Shaping a minibinder against a DUF6262 family protein

The surface covered by this binder ran along a long helix of a DUF6262 family protein from Gammaproteobacteria. Leucines, valines and tyrosines lined that stretch, with charged side chains on either side. The binder, 73 residues long, laid its two helices against it. All the structures and outcomes here came from a computational model, so they are plausible predictions that no experiment has checked.

Target sequence: MSNERYITEHVKNKIIKIIDLMVARNEKVTWDKIAQAAGYTRAALSRDEEIKEAYQKAKKGSRILRTDAQKIADLTNEVSKLEDKVKKLNLLKKNYENKYIRWLYNASNSGVSEEILNRPLPDTMKTTKRKKGMN

Starting binder: SAEELIDKIEDVVDRMEELMEELIDAGEAGDMRRFRRVIRRLDAEAERFKRYVRELLRELEEEERRRRRRHHH

Predicted structure:
Amino acid sequence: MSNERYITEHVKNKIIKIIDLMVARNEKVTWDKIAQAAGYTRAALSRDEEIKEAYQKAKKGSRILRTDAQKIADLTNEVSKLEDKVKKLNLLKKNYENKYIRWLYNASNSGVSEEILNRPLPDTMKTTKRKKGMN
Amino acid sequence: SAEELIDKIEDVVDRMEELMEELIDAGEAGDMRRFRRVIRRLDAEAERFKRYVRELLRELEEEERRRRRRHHH
């Protein structure tokens, strides 16, 4: 396995992806920003012919390579992703709402009043599931 | 503009995510008043999301029509 050789090509491909992302976001493409994001010096980056070509292409032609049609398509795709996310959030909301309706029904049948249900938990029973970072 | 609308839509989604966390907290605490209040706020944000998306799609359609007219000689 030639990881040392591909680490060089791997780093190069990573840097080219950073440049492509800057173009896609309409960010100003500068050596300083690329160097900061990649963790390499400007001098090291500019000596590589392939990186230099990607930089020059991005700086010269970002407006030329990204048409109004491409901008519209990108925004449409972003909206679609946000719609999917909202759909998932709405399903989660419905599941929790249905859970509480079921619990209220069962509590009523067992003679537990809404006042009792509204009592806060003791401090020793705090929930930390969201804060653990476990998925 | 389209960019302003997408920023507003992203803000709505961020608020819905925060409200979902609050919903889970209220449910785990057994706080039915807060739980119902958060449900109502989630519904309101979902309606705001729909309005902004409709407006954004309308603006994108208008931009596409202007683009087609510019390429039509």

The first design made the binder edits E3D/L57R. Neither E3, on the first helix, nor L57, on the second, had a steady contact with the target. Computed binding went up. D3 formed salt bridges with the target's R63 and R66, and R57 formed one with its E83. Both new side chains met opposite charges, so either could have helped. This became the best design so far, and both edits were carried forward.

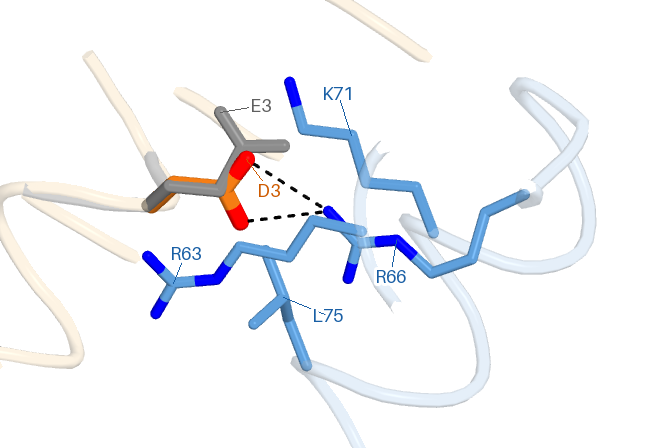
E3D near target R63, R66, K71 and L75, with the old binder laid onto the new pose; in the close-ups, old side chains are gray, new ones orange and target residues blue. Here and below, any dashes link polar atoms that lie close in one sampled model; the description keeps to bonds found in a majority of the models.

Next came E17R/F35Q. The binder's E17 had paired with target K85 and rested on L89, while F35 lay against target Y96 and Y100. The pair was expected to reduce affinity sharply. The model could not place this binder with confidence, leaving no new contacts to read. An arginine facing a lysine and a polar amide replacing an aromatic ring were both plausible causes.

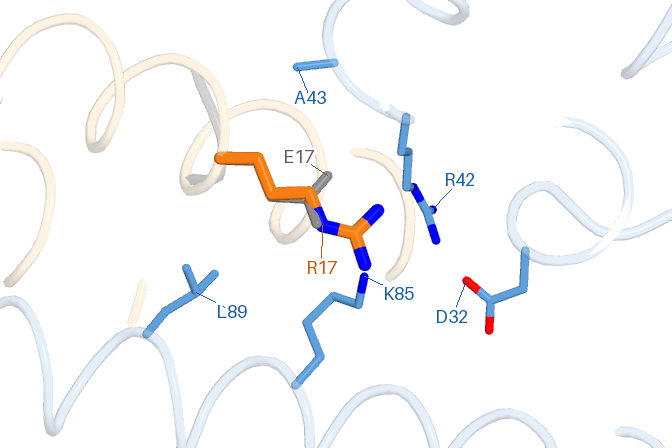
E17R laid onto the earlier design's pose, with target D32, R42, A43, K85 and L89.

R36K/L60Q altered the second helix. R36 had leaned on and hydrogen-bonded to target Y100 while pairing with E114, and L60 had touched target L75. Computed binding fell steeply, and again no reliable pose emerged. Lysine keeps the charge but lacks arginine's broad hydrogen-bonding head, and glutamine is a poorer partner for leucine, so either edit may have been responsible.

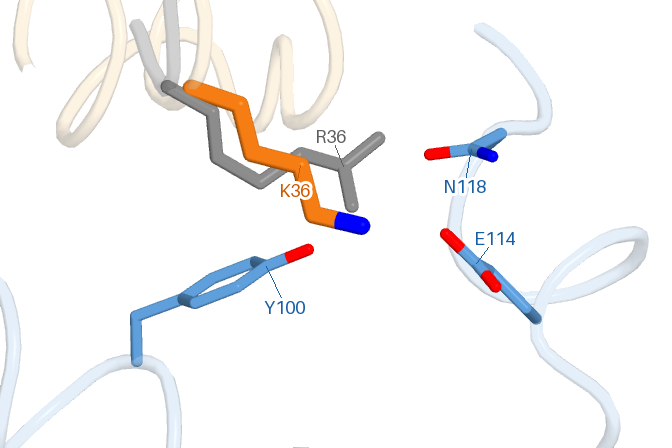
R36K with target Y100, E114 and N118.

I6V/M16L swapped two hydrophobic residues on the first helix. I6 had sat against target L75, E78 and V79, and M16 against V86. A large drop in computed binding followed. L16 still met V86, but V6 reached only L75, and the salt bridges to target R66 and K71 disappeared. The smaller valine may have left a gap, although its effect could not be separated from that of M16L.

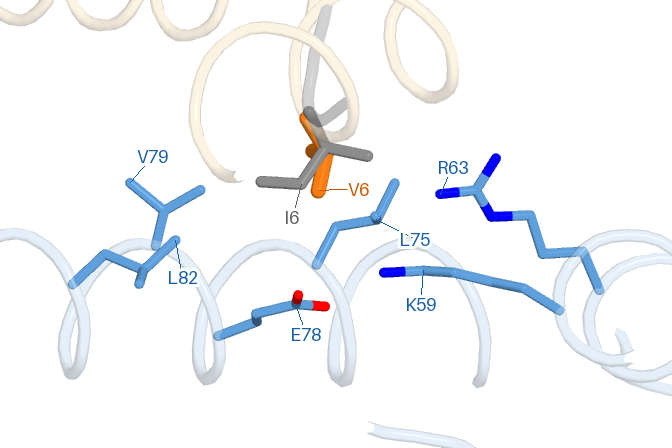
I6V with target K59, R63, L75, E78, V79 and L82.

D3K/D11Y replaced two acids, D3, paired with target R63 and R66, and D11, paired with target K52. This design was expected to reduce affinity greatly. Neither new residue held a steady contact, and the binder's D7 lost its bridge to target K59. Repulsion between K3 and the two arginines was a likely contributor.

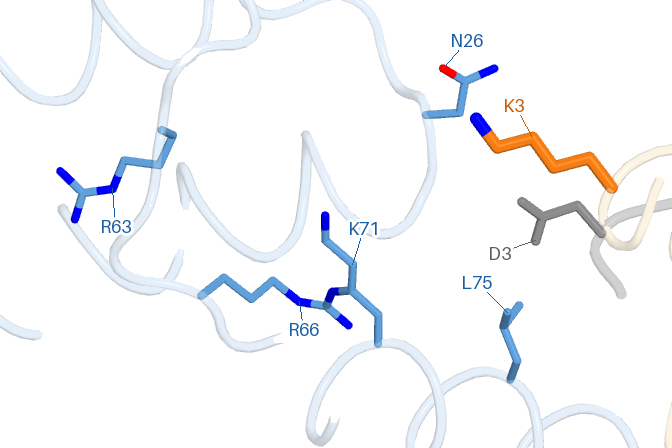
D3K with target N26, R63, R66, K71 and L75.

In I6F/D14N, the outgoing residues were I6, on target L75, E78 and V79, and D14, salt-bridged to target R42. The edits were expected to enhance affinity. F6 kept all of the isoleucine's partners and added L82, while N14 hydrogen-bonded to R42 and lay against S46. The binder's E10 also settled onto target Y55, away from the like charge of E78. The larger ring and the neutral amide may each have improved the fit. Both were kept, and this became the best design so far.

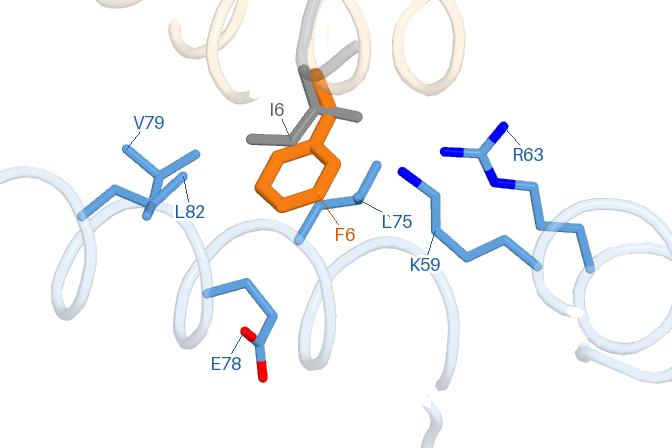
I6F with target K59, R63, L75, E78, V79 and L82.

E10R/E28S followed. E10 had nestled against target W31 and Y55, with a hydrogen bond to Y55 and a salt bridge to K59, whereas E28 only grazed target L121 and T127. Computed binding went down. R10 merely brushed L82, S28 stayed peripheral, and the binder's D3 traded its two arginines for target K71. Reversing the charge beside K59 seemed the likelier cause.

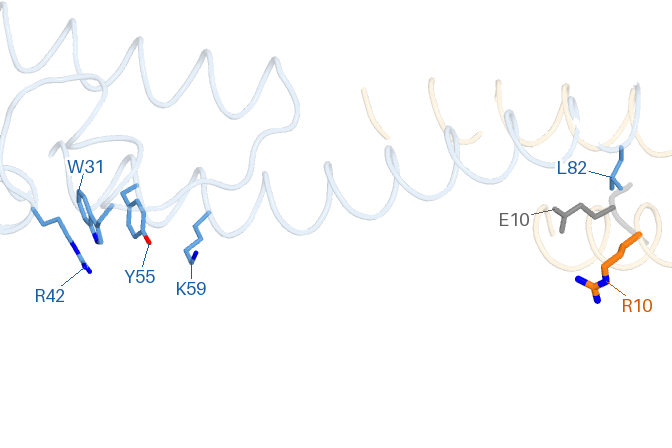
E10R with target W31, R42, Y55, K59 and L82.

E10Q/E18W changed the same glutamate, the partner of target W31, Y55 and K59, along with E18, which had paired with target R47. The expected result was reduced affinity. Q10 touched W31 and L82 but no longer held Y55 or K59, and W18 lay on R47 without a salt bridge. Contact alone apparently did not replace the two lost charges.

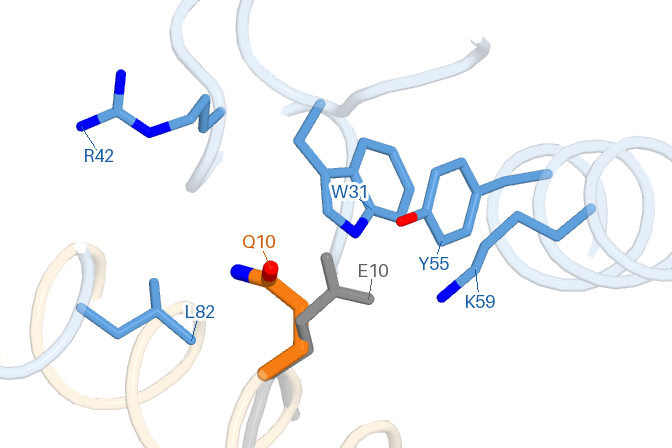
E10Q with target W31, R42, Y55, K59 and L82.

N14G/E17D shortened two side chains in the middle of the first helix. N14 had engaged target R42 and S46, and E17 had touched R42 and L89 while pairing with K85. Computed binding declined. D17 kept the K85 bridge but lost the packing, G14 hardly reached R42, and bridges from the binder's E10 and E18 broke. Lost reach was a plausible reason, as was glycine's tendency to loosen helices.

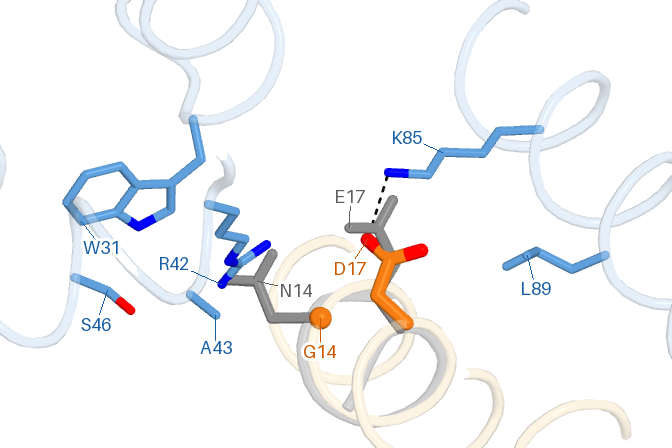
N14G and E17D with target W31, R42, A43, S46, K85 and L89.

With D11F/F35V, the binder exchanged D11, by now only skimming target K52, and F35, which spanned target Y96, E97 and Y100. Computed binding stayed about level. F11 found no steady partner and V35 retained only Y100, while the binder's M32 picked up target W103. That contact may have compensated, but the full ring at 35 did not appear essential. Neither edit was kept.

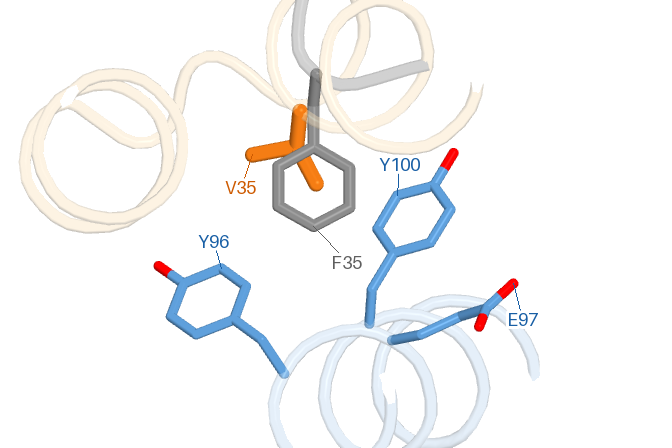
F35V with target Y96, E97 and Y100.

E18S/F49L touched both helices, at E18, the partner of target R47, and at F49, which covered target L82, E83 and V86. Here computed binding went down a long way. S18 managed a hydrogen bond to R47, L49 reached only V86, and the bridges to target R66 and K71 were lost. Giving up a charge pair and central packing together probably explained the drop.

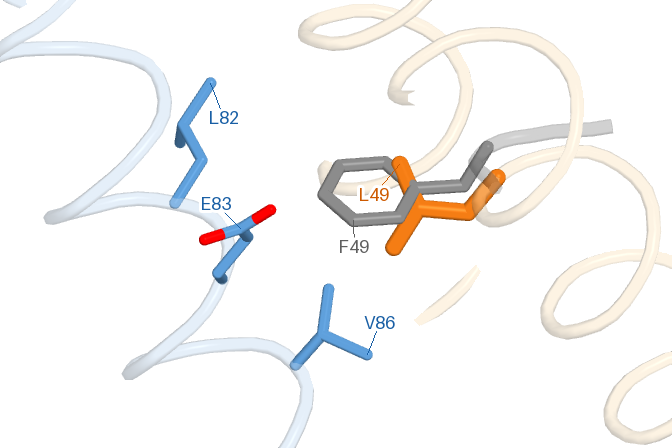
F49L with target L82, E83 and V86.

D3E/A29L restored the original glutamate in place of D3, which bridged target R63 and R66, and enlarged A29, at the fringe of target L121. The combination was expected to reduce affinity. E3 touched R63 and K71 without forming a salt bridge, target K59 lost both its acidic partners, and L29 gained nothing. The longer acid may have fitted the basic patch less well.

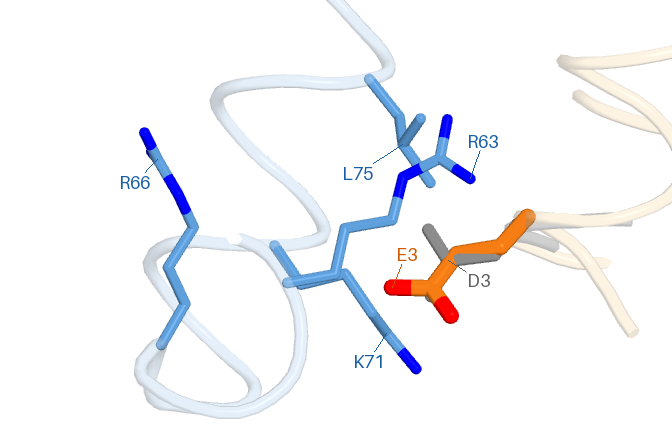
D3E, from the design with A29L, beside target R63, R66, K71 and L75.

D3E/N14E put glutamate at both D3, next to target R63 and R66, and N14, next to target R42 and S46. Again computed binding dropped. E3 bridged only R66, while E14 turned toward target W31 and K52, and the binder's E18 let go of target R47. The new polar contacts evidently did not make up for those displaced.

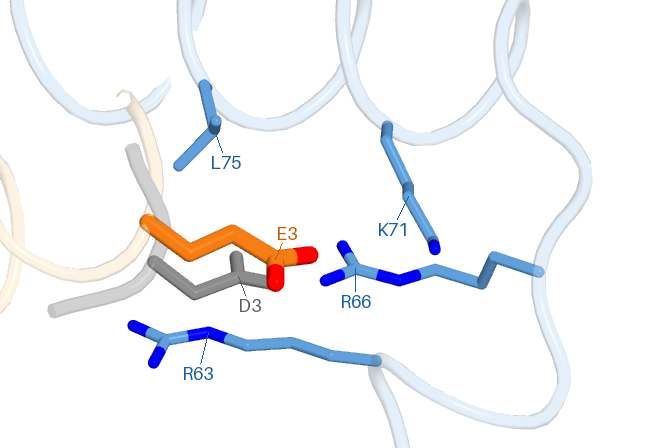
D3E, from the design with N14E, beside target R63, R66, K71 and L75.

D3E/F6A combined the same change at the target's arginine pair with removal of the ring that lay on target L75, E78, V79 and L82. Reduced affinity was the prediction. E3 again bridged only R66, and A6 made just glancing contact with L75 and E78. Alanine offered neither bulk nor charge, though D3E could have accounted for the loss by itself.

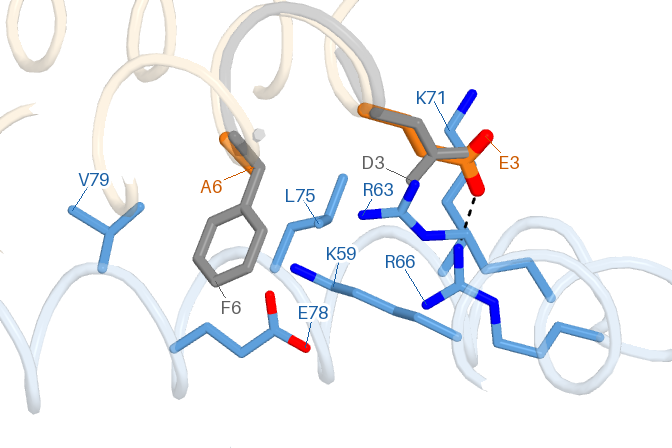
D3E and F6A with target K59, R63, R66, K71, L75, E78 and V79.

In D3E/E22Q, the edit to D3, the partner of target R63 and R66, came with one at E22, which had no steady target contact. Computed binding went down. Q22 likewise stayed clear of the target, while E3 touched R63 and K71 but made no salt bridge. This was the clearest hint that the shorter aspartate suited position 3.

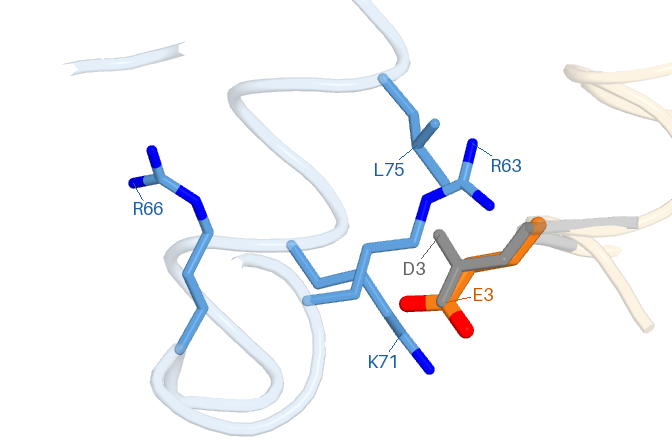
D3E, from the design with E22Q, beside target R63, R66, K71 and L75.

E22S/E28Q removed two charges, from E22, away from the interface, and E28, in faint contact with target L121 and T127. Affinity was expected to remain much the same. Neither replacement held on to the target, suggesting that these positions contributed little. The best design so far stood.

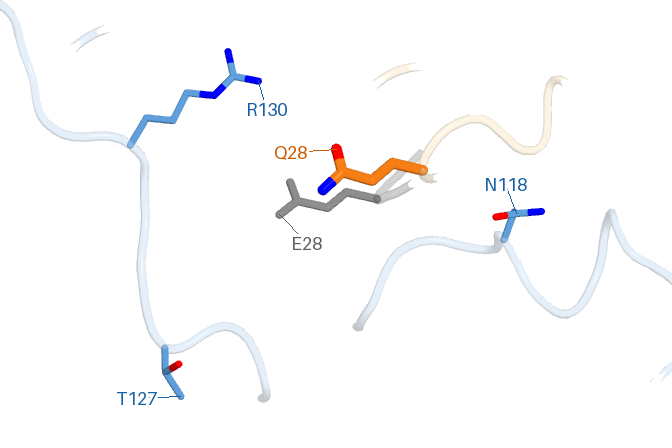
E28Q with target N118, T127 and R130.

N14H/D25L replaced N14, which met target R42 and S46, and D25, which had no steady partner. The edits were expected to reduce affinity. H14 kept a hydrogen bond to R42 and added W31, but the binder's E10 slipped off target Y55 and its E18 lost the bridge to target R47. With L25 making no steady contact, the bulkier histidine may have disturbed its neighbors.

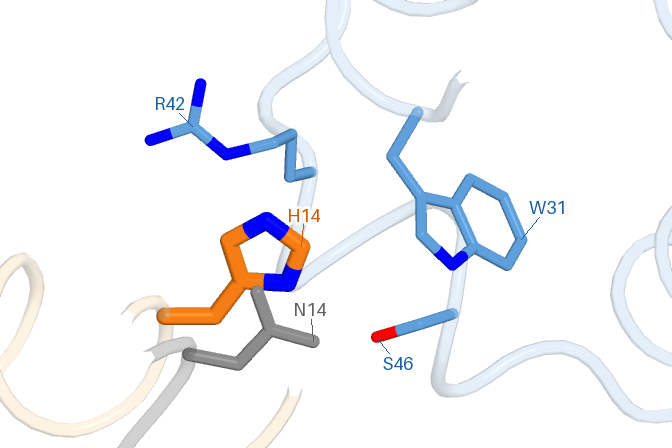
N14H with target W31, R42 and S46.

E18D/E21L changed two acids, E18, paired with target R47, and E21, paired with target R5 and R47. Computed binding fell. D18 switched to target R42 and L21 found no steady partner, so neither held R47. Losing these long-reaching charge pairs was the likely cost.

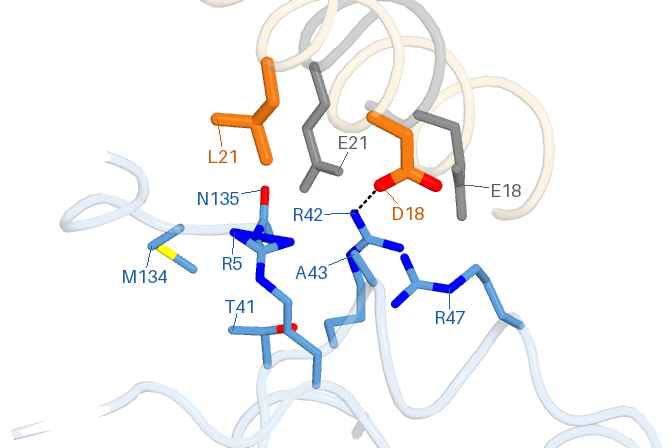
E18D and E21L with target R5, T41, R42, A43, R47, M134 and N135.

F6E/D25L exchanged the ring on target L75, E78, V79 and L82 for an acid, and again altered D25, outside the interface. There was little change in computed binding. E6 still touched L75 and formed salt bridges with target K59 and R63, though it sat near the like-charged E78 and the binder's D7 lost K59. The new charge pairs seemed to offset the lost packing. The edits were not carried forward.

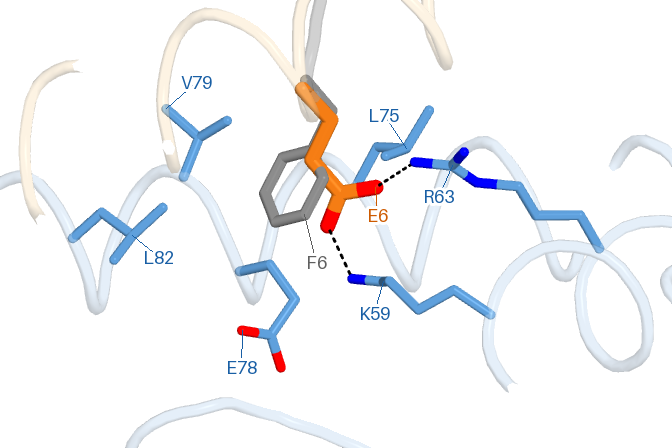
F6E with target K59, R63, L75, E78, V79 and L82.

The best design overall carried E3D/I6F/D14N/L57R. It had a confidently modelled interface and was expected to enhance affinity greatly over the starting binder.

Final binder: SADELFDKIEDVVNRMEELMEELIDAGEAGDMRRFRRVIRRLDAEAERFKRYVRELRRELEEEERRRRRRHHH

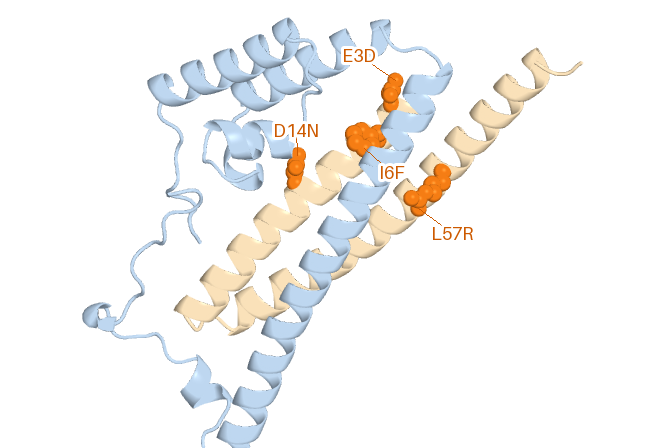
The final complex, with the target in pale blue, the binder in pale orange and the side chains that differ from the start as orange spheres.

The predictions favored a hydrophobic strip along the target's long helix, bordered by matched charges. Binder F6, V13, M16, M20, F49, V53, L56 and L60 supplied much of that strip. Position 6 did well with a large ring, or with a glutamate able to reach target K59 and R63, and poorly in designs with small side chains. Position 35 tolerated valine.

On the first helix, the model favored acids facing the target's basic residues: aspartate at 3 for R63 and R66, and glutamates at 10 for K59, 17 for K85, and 18 and 21 for R47. Asparagine fared best at 14. On the second helix, the favored design had arginines at 36 and 57, opposite target E114 and E83, while positions 11, 22, 25 and 28 on the first looked more forgiving. Since edits always came in pairs, each preference remained an inference. The predictions argued against positive charges at 3, 10 or 17, shortening the glutamates, lengthening D3, shrinking F49, and putting glutamine at 35 or 60.